Side-chain swaps in a minibinder against a Macrococcus spore coat protein

The target was a spore coat protein from Macrococcus, or possibly one domain of it.

Target sequence: MKLKKSSTRLIYVEAKKISLHELNMKYNPAYITAKIMDYEEAIQEMYHQNTSHVTHTGTAWVSVSCPIEDLTIKIIDMRERLECYKKYSDNRLQQLFQVLDKYTDEEKRDYYRYITSDGKEMSETIKKLQYDLYQVVNNERIVRHKSTEKERKKMHREIVANHVMNIKAVLSPQREVLVL

Starting binder: MSSSSSSMFQAMLVIPALIRYAIRKVKGSGSTSERRKRIRKIVYDFMKKRFPEEYPDLKKEIDRAIRRAL

Folding the sequences together gives this model.
């Protein structure tokens, strides 16, 4: 396979499919479920940690441990990561089932066997899914990029306009002459 | 025929993995009967929260799948 270079970027060979790794880890309802349960268990374990130890040196008390605010920050961080993971995973599962809902019952059974065998029961349906899912995911990526680009350009124009207006206000005691 | 067949398919996909996860969590604890009850509770609680509309129709299949796994 030959790599082509364009004037703006390097173009590598495009697989234009969701990799099996992504299909197993990112677009897998069973994996996502187990991961969420693992996150929740890890958060519960952090609540049981002893956050401070007090030792007596004979004349004074000495604290020798992680402060409670550090543990609280870690718990909040882990909860935020879990909520981000849930939101991200919900979008990915919506994309997955948008594709799978159009598949025949036989194709859905092929997917069920693939997931319940931890990826050992490969089929032509899984190879098809890699391509079909890529189309949905890539199309949404393109749409999001266009929306974000439009919003950034609008914000940039507003910032520049404000900057220009502020410069005129500072530099021009004779604004009336220039406004004409 | 269910009016939410997509949601039913999603619910069915997680049941085997959820059971395997629950078995790992209770491994080495108590009698087989006690482990079965704890496994059932873990799976039921998750399914009630995540798939409240589909769960009632799946209870018998969940119970059957738990018995087969033990």

All structures and outcomes here were predicted by computation, and none was measured in an experiment.

Step 1. F9M and L13Y together ranked far worse than the starting design, which remained the incumbent. Binder Phe9 had rested against target Phe97, Leu100, Lys108 and Tyr111, and Leu13 against Pro29, Phe97, Tyr111 and Tyr112. The variant could not be placed reliably on the target. Either swap may have spoiled the fit to this largely hydrophobic patch.

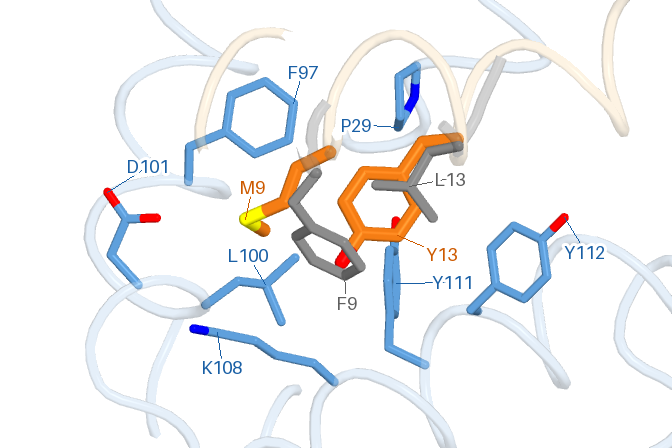
L13Y and F9M near target Pro29, Phe97, Tyr111 and Tyr112, with old side chains gray, new ones orange and target residues blue. Here and below, any dashes link polar atoms that lie close in one sampled model; the text follows the consensus of the predictions, so the two can differ.

Step 2. L18R ranked worse and was dropped. Like the leucine in binder helix 1, the arginine lay against target Met37, while binder Met12 gained contact with Tyr112. The contacts did not explain the decline, though a long, charged side chain may be a poor neighbor for a nonpolar methionine.

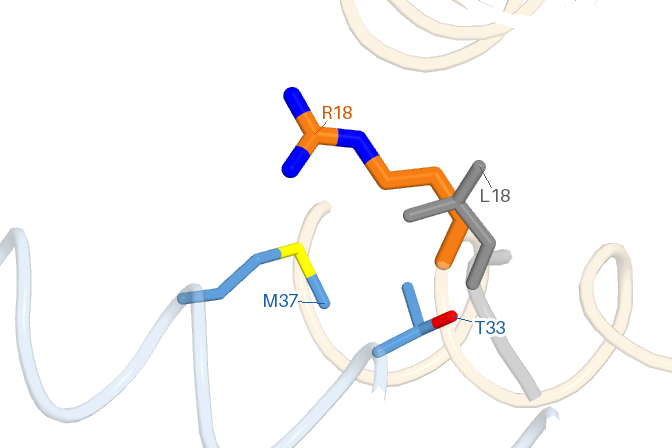
L18R beside target Thr33 and Met37.

Step 3. Combining S6G, L13Q and F46W gave a far worse ranking, with no dependable binding pose, and the incumbent stood. Glycine removed the loop hydroxyl that had hydrogen-bonded to target Asp101, glutamine brought a polar amide to the aromatic patch, and tryptophan added bulk where helix 2 met target Thr33 and Met37. Any of these could have been responsible.

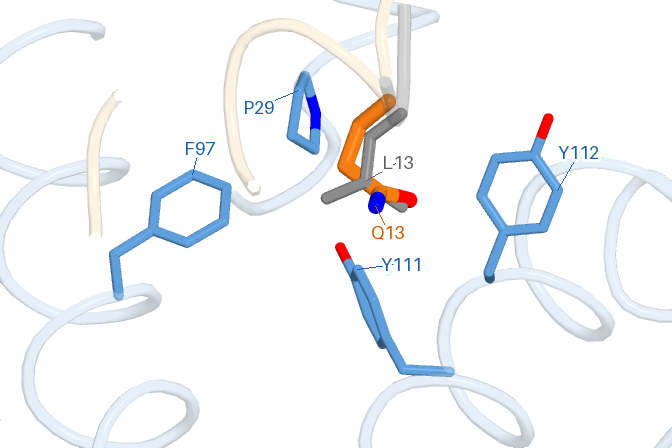
L13Q among target Pro29, Phe97, Tyr111 and Tyr112.

Step 4. M12F with L13A ranked far worse and was discarded, again without a trustworthy pose. Binder Met12 had only grazed target Tyr112, whereas Leu13 had been surrounded by target rings. Shrinking the leucine probably left a gap, although the new phenylalanine may also have interfered.

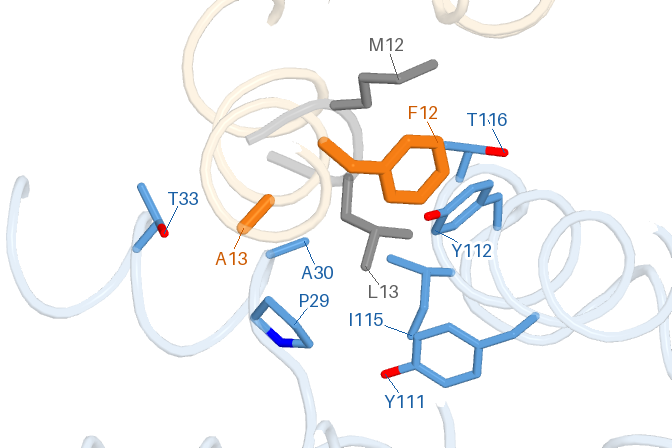
L13A and M12F near target Pro29, Tyr111, Tyr112 and Ile115.

Step 5. F9Y, L18A and F46H were jointly predicted to stabilize the complex, and this variant became the incumbent. Binder Tyr9 kept the contacts with target Phe97, Leu100 and Lys108, lost Tyr111, and hydrogen-bonded to the Lys108 backbone. Ala18 still touched target Met37, and His46 added Ile36 to its neighbors Thr33 and Met37. Elsewhere, binder Tyr21 hydrogen-bonded to the Met37 backbone, Arg50 did so to Thr33, and Lys49 formed a salt bridge with Glu40. Smaller side chains at 18 and 46 may have let the helices settle closer, but no swap could be credited individually.

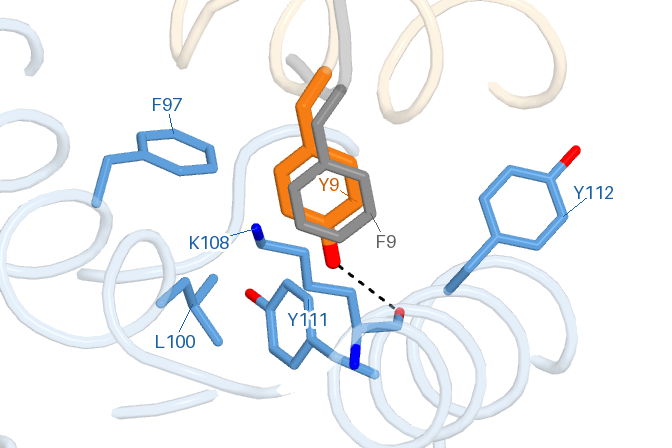
F9Y beside target Phe97, Leu100, Lys108 and Tyr111.

Step 6. The combination of Y9H, L13F and Y21M ranked worse and was not kept. Binder His9 retained target Phe97 and hydrogen-bonded to Asp101, but gave up Leu100 and Lys108. Phe13 met the same residues as the leucine. Met21 lay against target Ala34 and Met37 but lost the tyrosine's hydrogen bonds to the Met37 backbone and Glu41. Along helix 1, Gln10 and Ala17 gained contacts while Val14, Pro16 and Ala18 lost theirs. Losing the tyrosines' reach and hydroxyls plausibly contributed.

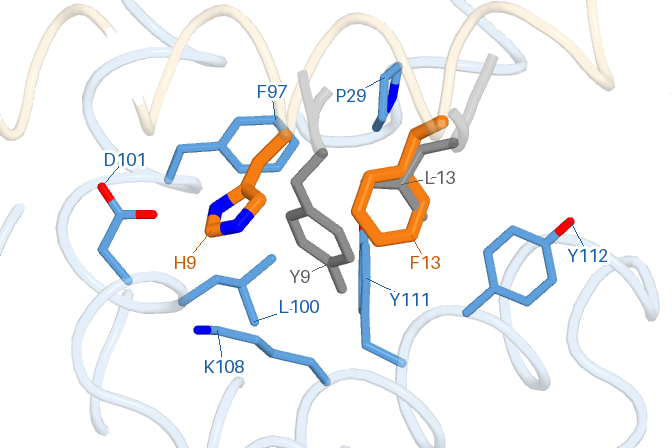
L13F and Y9H near target Pro29, Phe97, Asp101 and Tyr111.

Step 7. L13P plus K49Y ranked far worse, so the step 5 design stayed. No convincing pose emerged. Proline lacks the backbone NH that a helix relies on and may have distorted binder helix 1 at a central contact, while tyrosine could not reproduce the salt bridge from Lys49 to target Glu40.

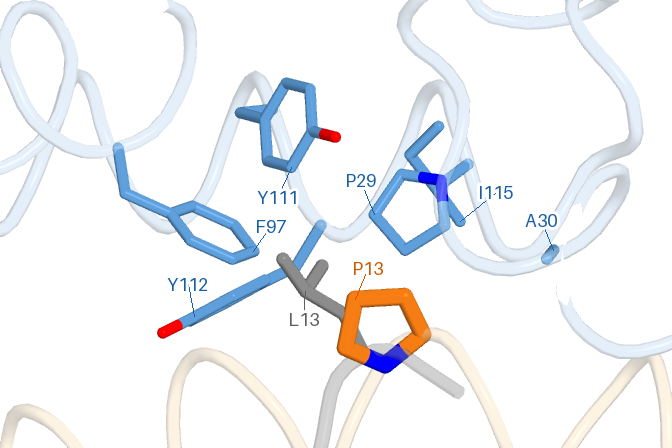
L13P among target Pro29, Phe97, Tyr111 and Tyr112.

Step 8. A17E, K25Y and H46Y together ranked far worse and were set aside, the pose once more being uncertain. Glutamate introduced bulk and charge where binder Ala17 had met target Ala30. Tyr25 removed the positive partner of target Glu41, and Tyr46 placed a larger ring where histidine had fitted against Thr33, Ile36 and Met37. Their effects could not be separated.

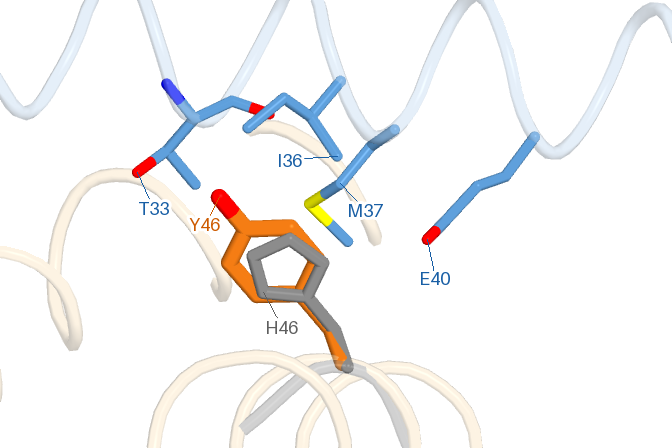
H46Y near target Thr33, Ile36, Met37 and Glu40, with the variant laid onto the earlier design's pose.

Step 9. A18L, H46F and R50Y were predicted to destabilize the complex greatly, and none was carried forward. The first two restored starting residues: binder Leu18 touched target Thr33 as well as Met37, and Phe46 kept the histidine's neighbors. Tyr50 exchanged the arginine's hydrogen bond to Thr33 for bonds to Glu40 and Lys86, and leaned on Ile36 and Lys86. The contacts offered no clear reason for so large a decline.

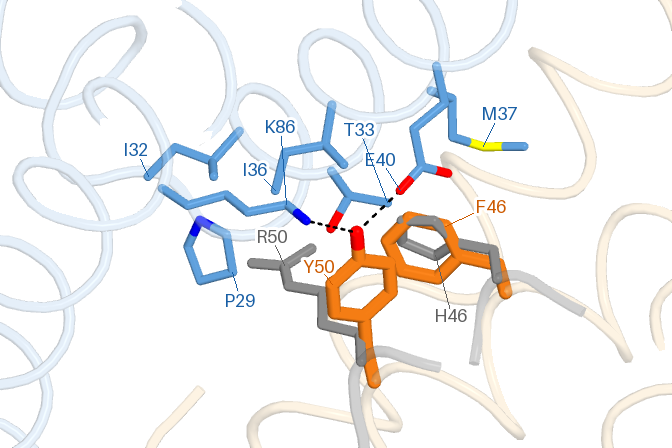
H46F and R50Y near target Thr33, Ile36, Met37, Glu40 and Lys86.

Step 10. S2H with K49R ranked better and replaced the incumbent. Binder position 2, in a loop, had no lasting contact with the target either way. Arg49 preserved the salt bridge to target Glu40, and binder Val14 lost touch with Pro29. Arginine's broad guanidinium group may pair more readily with the carboxylate, but the contacts showed no obvious gain and the swap was not tested alone.

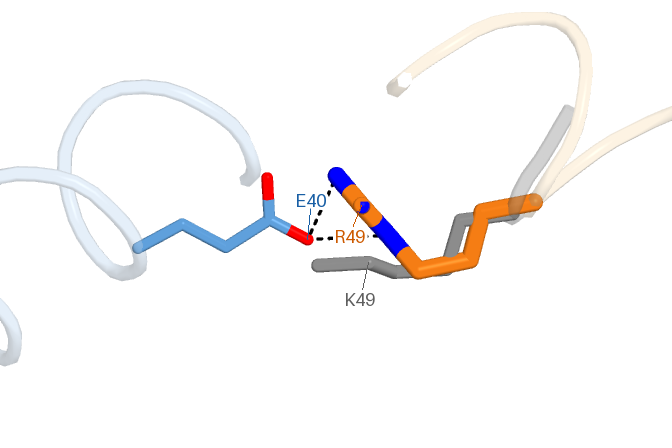
K49R beside target Glu40.

Step 11. P16H alone was predicted to stabilize the complex and was adopted. The histidine rested on target Thr116, as the proline had. Farther away, binder Tyr21 gained contact with target Ala34, and Arg50 settled against Thr33. Removing a proline from within helix 1 may have made it more regular and improved the seating of other side chains.

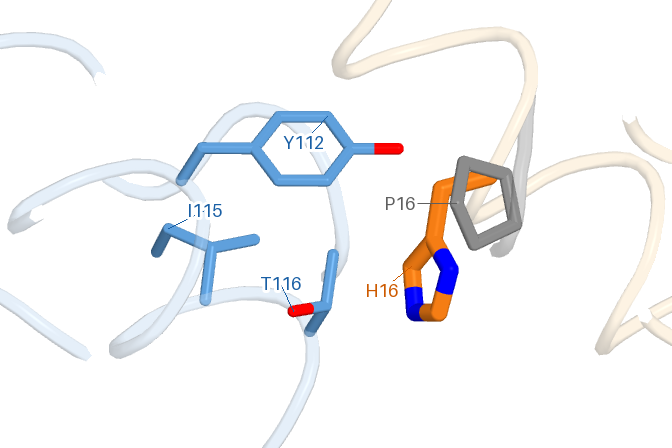
P16H near target Tyr112, Ile115 and Thr116.

Step 12. Y21H ranked worse, leaving the incumbent in place. Binder His21 still lay against target Met37 and Asp38 and hydrogen-bonded to Glu41. It lost the contact with Ala34 and the hydrogen bonds to Asp38 and the Met37 backbone. Together with the methionine of step 6, this suggested that the site favors a long aromatic side chain with a polar tip.

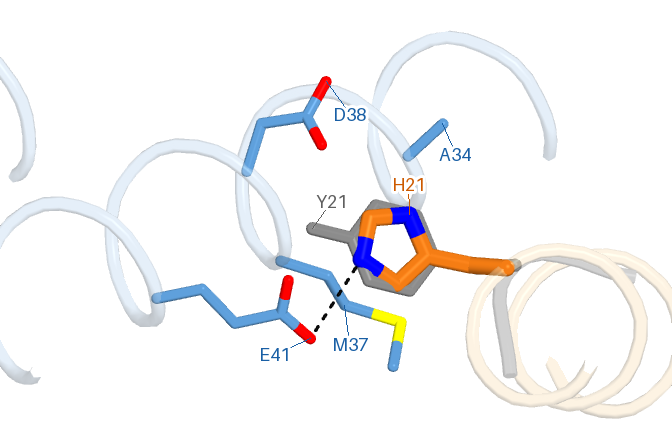
Y21H beside target Ala34, Met37, Asp38 and Glu41.

Step 13. With S6P and M12A the design ranked better, and it took over as the incumbent. Binder Pro6 gave up the serine's hydrogen bond to target Asp101, Ala12 skimmed Tyr112 as the methionine had, and Val14 lost a contact with Thr33. These changes did not account for the gain. Proline may have stiffened the loop leading into helix 1, or alanine may have favored the helix itself.

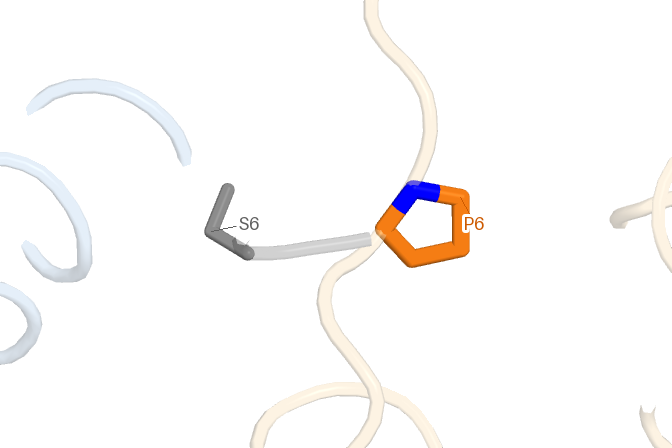
S6P, with the old binder laid onto the new pose and no target residue close enough to be drawn.

Step 14. Q10R and H46R together ranked far worse and were rejected. Binder Arg10 stayed against target Phe97. Arg46 kept Met37 and turned the histidine's hydrogen bond with Glu40 into a salt bridge, but lost Thr33 and Ile36. Binder Arg24 gained a salt bridge to Asp38, while Tyr9 lost Leu100, Leu13 lost Ile115 and Ala18 lost Met37. The new charge pairs apparently did not make up for the looser nonpolar packing.

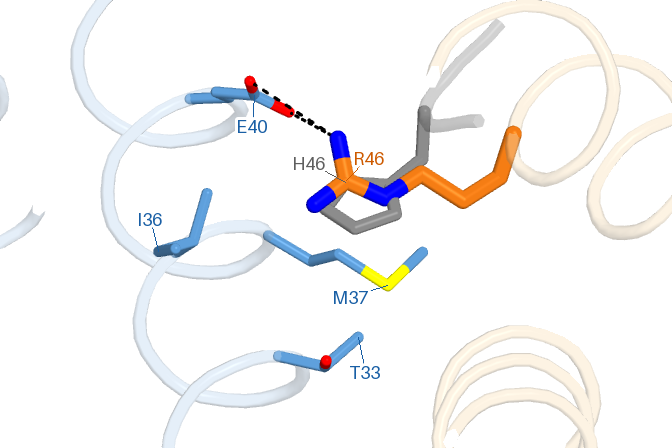
H46R near target Thr33, Ile36, Met37 and Glu40.

Step 15. The pair A17M and H46N was predicted to destabilize the complex greatly, and the incumbent was retained. Binder Met17 kept target Ala30 but left Thr33 and reached Tyr112 and Ile115. Asn46 held only Met37, losing Thr33, Ile36 and the bond to Glu40. Binder Arg20 traded its salt bridge with Asp118 for contact with Thr116, and His16 and Ala18 came away from the target. Methionine may have wedged helix 1 outward, and asparagine may have been too small to replace the ring.

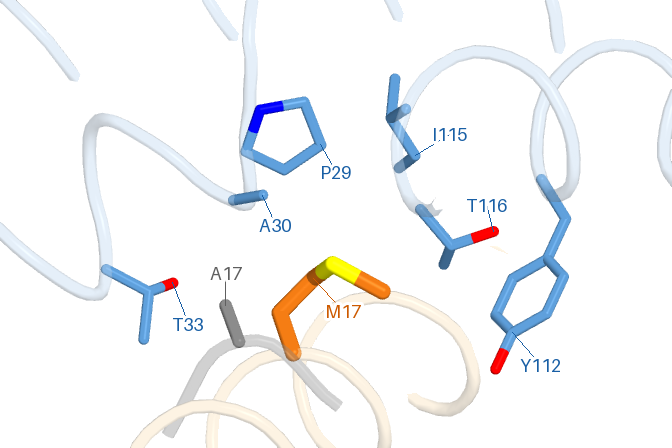
A17M near target Ala30, Thr33, Tyr112 and Ile115.

The best design was that of step 13, which ranked far better than the start and had a confidently predicted interface. It carried S2H, S6P, F9Y, M12A, P16H, L18A, F46H and K49R.

Final binder: MHSSSPSMYQAALVIHAAIRYAIRKVKGSGSTSERRKRIRKIVYDHMKRRFPEEYPDLKKEIDRAIRRAL

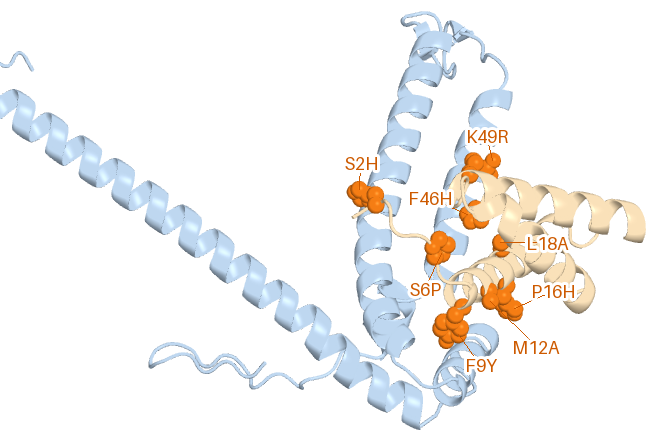
The final complex, with the target pale blue, the binder pale orange and side chains that differ from the start shown as orange spheres.

The predictions favored a binder whose first helix covered the target's hydrophobic patch, with Tyr9 against Phe97, Leu100 and Lys108, and Leu13 among Pro29, Phe97, Tyr111, Tyr112 and Ile115. Every variant that replaced Leu13 ranked worse, and only the one with phenylalanine kept a credible pose, although all carried other swaps. Further along, the preference was for histidine over proline at 16, and seemingly for small side chains at 17 and 18, facing target Ala30, Thr33 and Met37. Position 21 favored tyrosine, which combined packing with hydrogen bonds around target Met37, Asp38 and Glu41.

On helix 2, the best-ranked designs had a compact polar ring, His46, against target Thr33, Ile36, Met37 and Glu40, with Arg50 beside Thr33. Binder Arg20, Lys25 and Arg49 supplied positive partners for target Asp118, Glu41 and Glu40, respectively. Swaps tested singly argued against arginine at 18 and histidine at 21. Combined swaps argued more tentatively against polar, tiny or helix-breaking residues at 13, bulk at 17, and replacing His46, even where a new salt bridge was gained.